The target is a bacterial MarR family transcriptional regulator.

Target sequence: MTRERQDLLSRSALGVFRLNGRFLAVADELAKPAGLTAAWWQVLGAVLHDPLPVSGIARTMGITRQSVQRIADLLVERGLAEYRPNPAHRRAKLLAPTDEGRAAIAEINPGHAAFADRLAEAFGEAELADAVRVLERLSKVLDTMPPAVTEP

Starting minibinder sequence: SMSVREQLYELLEYFAANDRPSLDEIRRLTDLANRVQVRYMGNEELYDAIEYVISYAEAALDNAGDEEEVAEILRELKPHVEKLLGLLRAMQ

The two are predicted to dock like this:
Amino acid sequence: MTRERQDLLSRSALGVFRLNGRFLAVADELAKPAGLTAAWWQVLGAVLHDPLPVSGIARTMGITRQSVQRIADLLVERGLAEYRPNPAHRRAKLLAPTDEGRAAIAEINPGHAAFADRLAEAFGEAELADAVRVLERLSKVLDTMPPAVTEP
Amino acid sequence: SMSVREQLYELLEYFAANDRPSLDEIRRLTDLANRVQVRYMGNEELYDAIEYVISYAEAALDNAGDEEEVAEILRELKPHVEKLLGLLRAMQ
């Protein structure tokens, strides 16, 4: 029972780590013609419809605030994003896309759609929907559990 | 040995009681707060309260050459420290 549950946890985590690596590689390939990395695309995409502070982007992406801050600064330096005042927090700013940032994302869309079609055909659209359902549910459960107390 | 959360809690109490923490203490606050914050990505209230503390602490560090501005930023930080302490106490 406990050993079997530990095995399921480990296999779930390792499976997610492998898939993360594979999805990032695909995202880098799709974003490269637009001059973006996977990380730049993810950050810019997170604010495509609603400006967000760096902390909100980090929470959405599941990565550190410092990592998002570095990417946001690079996007702003390259003219793909801009900082705006945050009426809710005067010591923080919102990140928002520029017109150039929106155009860069639009360049990725055809390749993204084509890959989505190929993946759904190869894996199965229903199976892909099931995977999304399970991953979202597992993510929500982990979000509500107390954090692990042990530090590496 | 104290957990990172317990270390953050102690440092927040120090900031609540001290109007003039050193730059090194402010740097330690940002380090501990960032390490704790990553564990609460699913708790919006707590995540945001930690973010306010980080944002004000970083602003103080960015203005380190201007003692008057740092003092003002630390005054603005204090109610956020107190709010975060309240949230952390409620979890215990």

All structures here are computed, so every effect on binding is a prediction rather than a measurement.

## Round 1: Helices 3 and 4

The binder mutations Tyr52His + Ala59Asp + Ile73Met are predicted to be deleterious. In the starting design, Tyr52 rests against target His89 and hydrogen-bonds to the target backbone at Ala88, while Ala59 and Ile73 lie against target Arg91. The mutant cannot be placed reliably on the target, leaving the cause unclear. The starting sequence remains the working design.

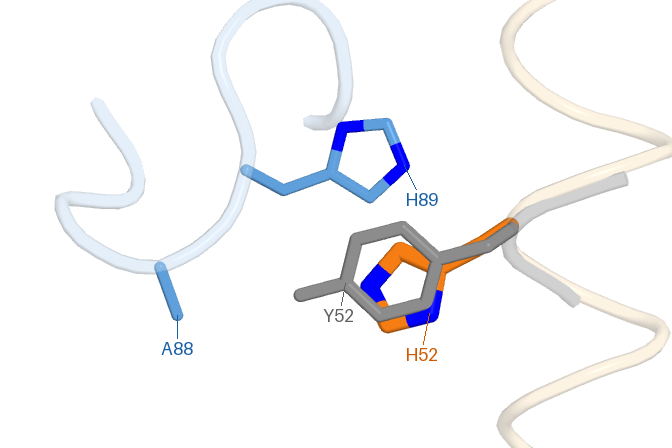
Tyr52His is shown with the old side chain in gray, the new one in orange, and target Ala88 and His89 in blue. In every panel, a dashed line is a polar contact in that particular model; the text goes by what most predictions agree on, which may be fewer bonds.

## Round 2: Helices 2 and 3

Predicted affinity is higher with Thr30Val + Asn34Asp + Glu51Asp, which becomes the working design. On helix 2, Asn34 only grazes target Arg65 and Gln66, whereas Asp34 forms a salt bridge with the arginine and a hydrogen bond with the glutamine. On helix 3, shortening Glu51 trades its bridge to Arg65 for a hydrogen bond to target Ser55. Val30 just brushes Arg65. The rearranged acids plausibly explain the gain, although no mutation is tested alone.

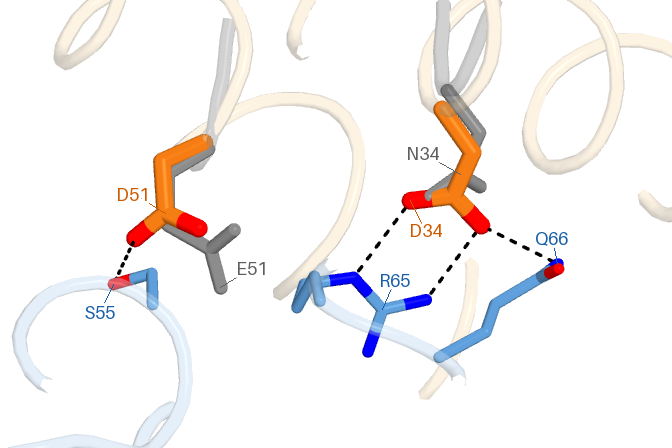
Glu51Asp and Asn34Asp are shown with target Ser55, Arg65 and Gln66.

## Round 3: Glutamate at position 52

Tyr52Glu is predicted to be neutral and is not kept. Glutamate preserves the contact with target His89 and adds a hydrogen bond to it. Elsewhere, binder Asp48 gains a salt bridge to target Arg59 while Asp34 loses its bridge to target Arg65, so gains and losses may cancel.

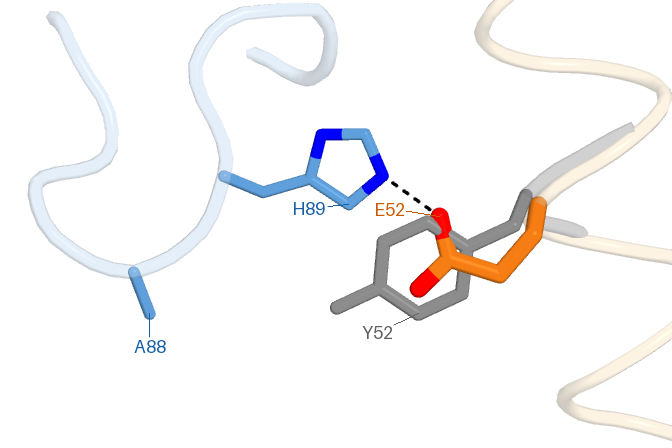
Tyr52Glu appears beside target Ala88 and His89.

## Round 4: Along helix 3

Tyr47Glu + Ser55Trp + Glu58Tyr is predicted to diminish binding and is discarded. In the working design, Tyr47 lies against target Ser55 and Arg59, the binder's own Ser55 hydrogen-bonds to target His89, and Glu58 pairs with target Arg65. No dependable complex emerges for the mutant. Lost aromatic packing or crowding by tryptophan could be responsible.

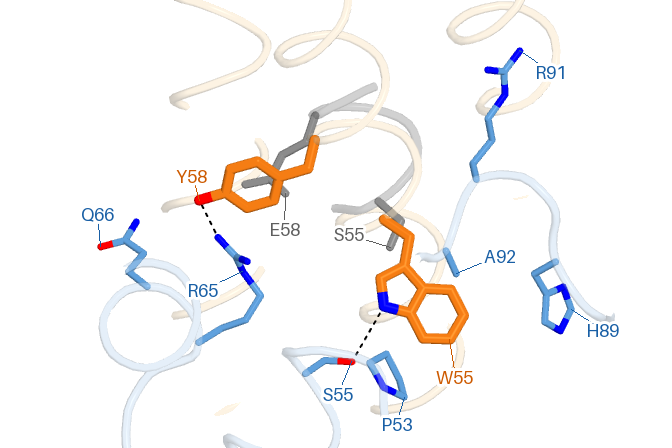
Ser55Trp and Glu58Tyr are drawn among target residues including Arg65, His89, Arg91 and Ala92.

## Round 5: Aromatic substitutions

With Asp34Trp + Ile54Tyr + Tyr56Trp, the design is predicted to bind more weakly, and the set is dropped. It replaces the acid that pairs with target Arg65, the isoleucine that lies along that arginine, and the tyrosine against target His89 and Arg91. The larger rings may not fit, but the mutant's placement is too uncertain to tell.

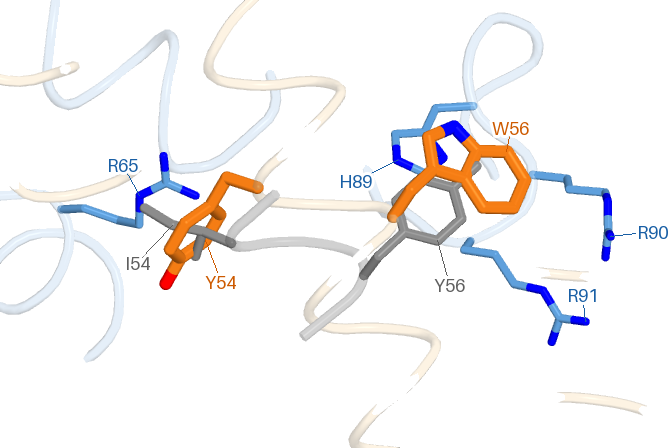
Tyr56Trp and Ile54Tyr are shown with target Arg65, His89, Arg90 and Arg91.

## Round 6: Isoleucine at position 76

Glu76Ile is predicted to be strongly deleterious. From helix 4, Glu76 forms salt bridges with Arg90 and Arg91 in a target loop. Isoleucine offers neither charge nor hydrogen bonding, and the mutant has no well-defined binding position. This single change suggests that charge pairing with the loop matters greatly, and Glu76 stays.

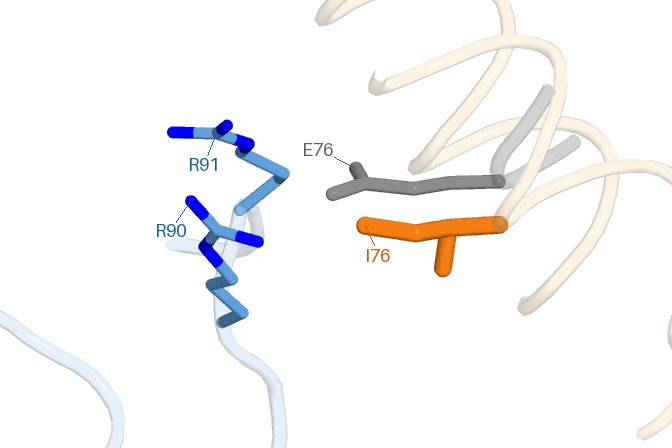
Glu76Ile appears with target Arg90 and Arg91.

## Round 7: Phenylalanine at position 38

Val38Phe is predicted to boost binding and enters the working design. Valine on helix 2 reaches only target Thr64, whereas phenylalanine also covers target Ile63. Binder Met41 loses its own contact with Ile63, but the broad ring probably buries enough nonpolar surface to outweigh that.

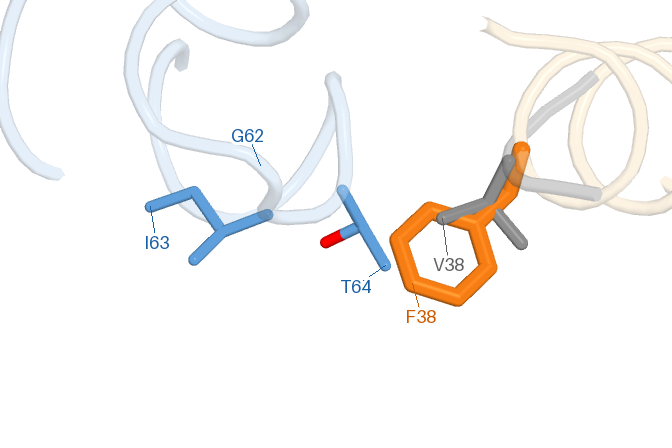
Val38Phe is drawn with target Gly62, Ile63 and Thr64.

## Round 8: Methionine at position 37

The modelled interface improves with Gln37Met, which is carried forward. Glutamine on helix 2 hardly meets target Arg65, while methionine settles against it. Arginine has a hydrocarbon stem beneath its charged tip, which may explain why a flexible nonpolar neighbor suits it.

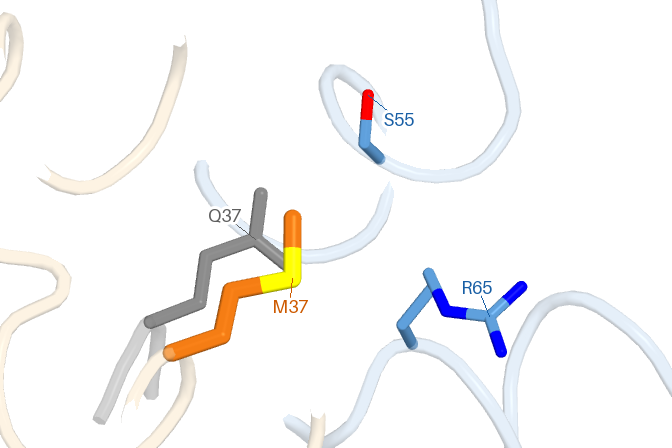
Gln37Met is shown near target Ser55 and Arg65.

## Round 9: Methionine at position 58

Glu58Met leaves predicted affinity about the same and is not adopted. The salt bridge from helix 3 to target Arg65 disappears, and methionine finds no lasting partner. Binder Arg39 also parts from target Glu151. Neither bridge seems essential, in the first case perhaps because binder Asp34 also pairs with Arg65.

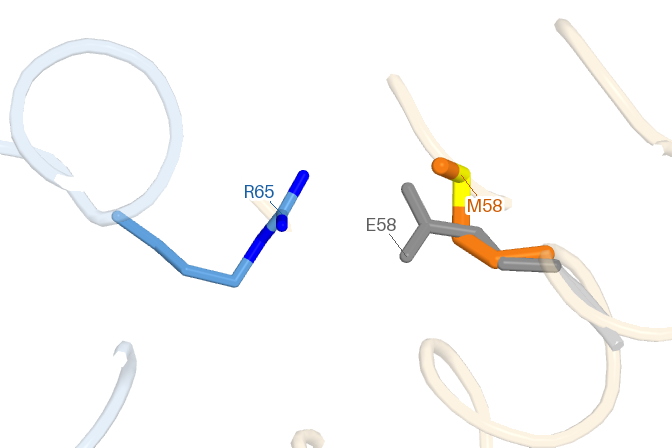
Glu58Met appears beside target Arg65.

## Round 10: Changes of charge

Predicted affinity is much lower with Tyr56Lys + Glu58Gln + Ile73Glu, so the working design stands. Lys56 replaces a ring lying against target His89 and Arg91 with a positive charge near target Arg90. Glu73 loses isoleucine's contact with Arg91, and Gln58 gives up the bridge to target Arg65. Since that bridge is dispensable in round 9, repulsion and lost packing at the loop are the likelier causes.

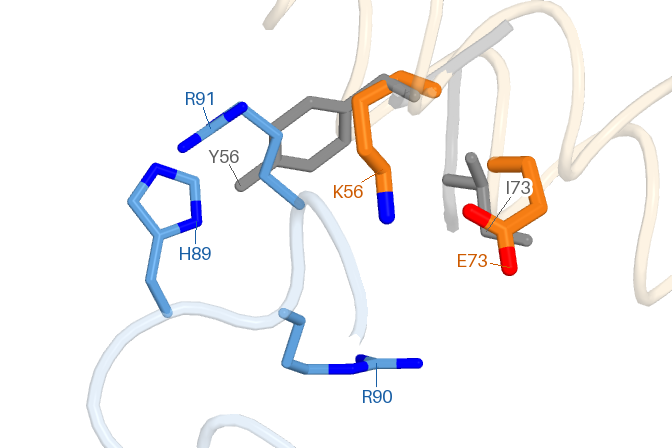
Tyr56Lys and Ile73Glu are drawn with target His89, Arg90 and Arg91.

## Round 11: Acidic substitutions

The modelled interface deteriorates with Asn43Asp + Tyr52Glu + Ala59Asp, and none is retained. Asp59 gains a salt bridge to target Arg91, Glu52 hydrogen-bonds to target His89 instead of the Ala88 backbone, and Asp43, in a binder loop, stays peripheral. Meanwhile, binder Ser55 loses its hydrogen bond to His89, and Arg39 leaves target Glu151. These contacts do not clearly explain the decline, but an added salt bridge evidently guarantees no gain.

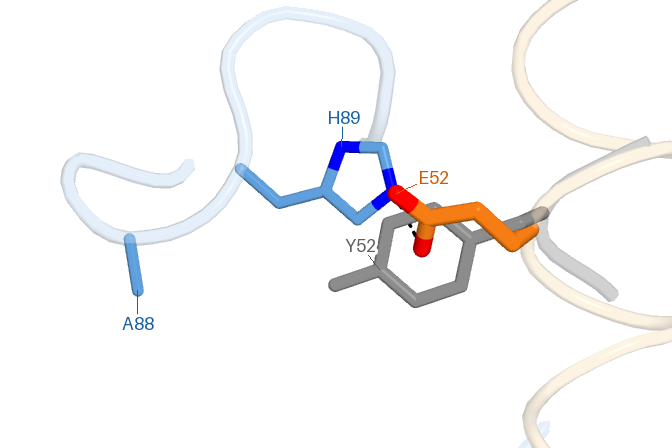
Tyr52Glu is shown with target Ala88 and His89.

## Round 12: Positions 3, 39 and 52

Ser3Thr + Arg39Gly + Tyr52Thr is predicted to be beneficial and becomes the working design. The changes near the N terminus and on helix 2 remove contacts with target Glu151, including a salt bridge. Thr52 gives up tyrosine's bond to the target backbone at Ala88 but both touches and hydrogen-bonds to His89, and binder Met41 regains target Ile63. The benefit cannot be assigned to one mutation, though holding Glu151 appears unnecessary.

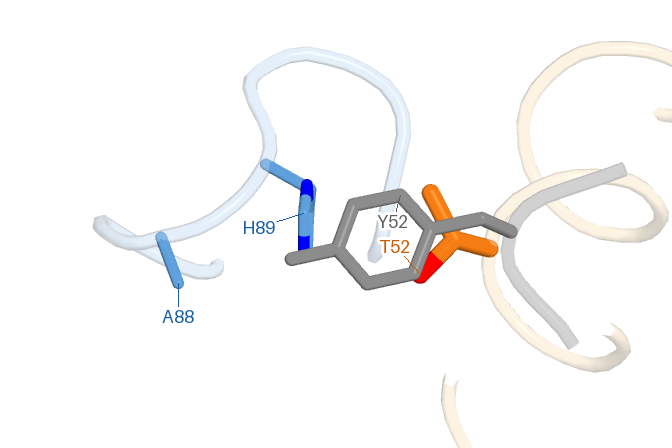
Tyr52Thr appears with target Ala88 and His89.

## Round 13: Positions 5, 54 and 56

Arg5His + Ile54Glu + Tyr56Phe is predicted to diminish binding sharply and is rejected. Glu54 forms a salt bridge to target Arg65, but binder Asp34 loses its own bridge there and its hydrogen bond to target Gln66, suggesting that the acids compete. Phe56 still meets target Arg91, yet loses His89 and lacks the hydroxyl that bonds to the target backbone at Arg90. His5, on helix 1, gives up only a marginal contact.

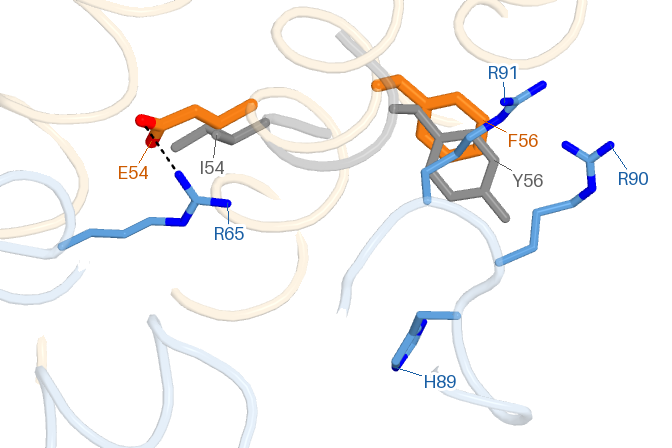
Tyr56Phe and Ile54Glu are shown with target Arg65, His89, Arg90 and Arg91.

## Round 14: Nonpolar substitutions

A design carrying Asp51Ile + Glu76Leu + His80Phe is predicted to bind far more weakly and is set aside. Its nonpolar side chains cannot supply Asp51's hydrogen bond to target Ser55 or Glu76's bridges to target Arg90 and Arg91, while the original His80 only skims target His89. No trustworthy complex is obtained, but round 6 suggests that losing Glu76 could suffice.

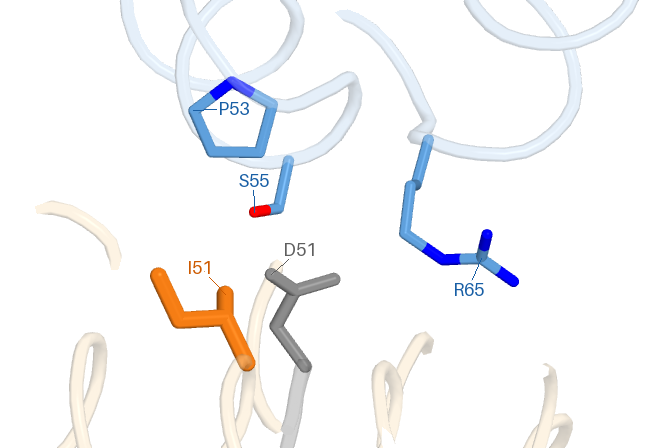
Asp51Ile is drawn with target Pro53, Ser55 and Arg65.

## Round 15: Leucine at position 73

Ile73Leu is predicted to be strongly deleterious, so isoleucine stays on helix 4. Both isomers touch target Arg91, although binder Tyr56 loses its contact with target His89 in the mutant. Different branching may disturb the local packing, but the contacts do not account for so large an effect.

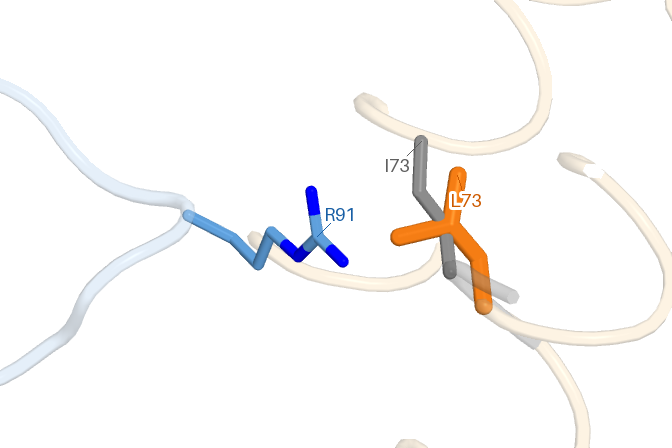
Ile73Leu appears beside target Arg91.

## Round 16: Isoleucine at position 38

Predicted affinity is lower with Phe38Ile, and phenylalanine is retained. Like the original valine, isoleucine reaches target Thr64 but not Ile63. Binder Met41 also loses its packing against target Arg59. Both aliphatic variants point to the ring's reach as its likely advantage.

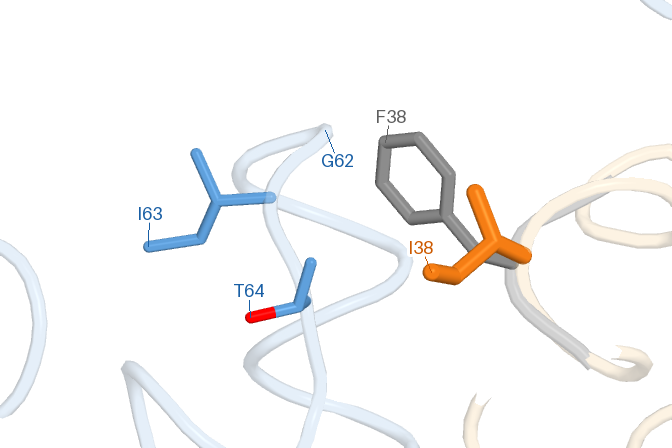
Phe38Ile is shown with target Gly62, Ile63 and Thr64.

## Round 17: Isoleucine at position 52

Thr52Ile is predicted to be neutral, and the working design keeps threonine. Isoleucine stays against target His89 without hydrogen-bonding to it, which suggests that the bond adds little net benefit.

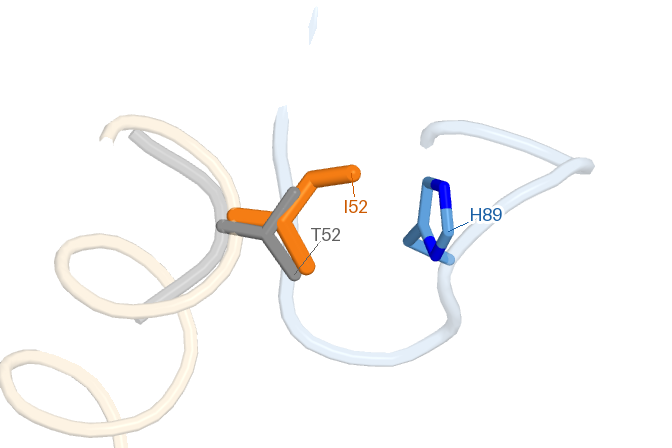
Thr52Ile is drawn beside target His89.

## The resulting design

The best design overall comes from round 12 and carries Ser3Thr + Thr30Val + Asn34Asp + Gln37Met + Val38Phe + Arg39Gly + Glu51Asp + Tyr52Thr. It is predicted to bind far more tightly than the starting design, and its interface is modelled with confidence.

Final sequence: SMTVREQLYELLEYFAANDRPSLDEIRRLVDLADRVMFGYMGNEELYDAIDTVISYAEAALDNAGDEEEVAEILRELKPHVEKLLGLLRAMQ

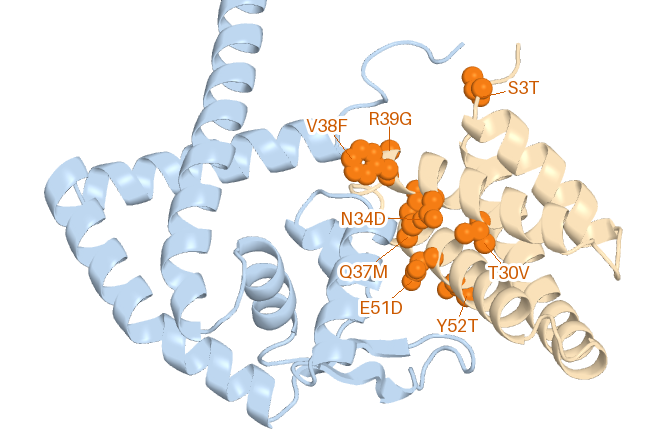
The final complex shows the target in pale blue, the binder in pale orange, and the side chains that differ from the start as orange spheres.

## What the predictions favor

At the target's His89–Arg91 loop, the predictions favor acidic partners combined with closely fitted packing. Binder Glu76 and Ile73 have the clearest support, since single replacements of either fare much worse. Tyr56 also seems worth keeping, although it is changed only alongside other residues. Binder position 52 tolerates varied side chains that stay against His89.

Around target Arg65, Gln66 and Ser55, the favored arrangement uses the short acids Asp34 and Asp51, introduced together, with nonpolar Met37 and Ile54 against the arginine. Target Ile63 and Thr64 are best served by an aromatic ring at binder position 38. The salt bridge from binder Glu58 and the contacts with target Glu151 appear optional.

The predictions argue against a nonpolar residue at binder position 76, leucine at 73 and a smaller aliphatic residue at 38. Combined mutations add more tentative warnings against positive charge near target Arg90, bulkier rings at binder positions 34 and 54–56, and extra acids that displace an existing partner of target Arg65.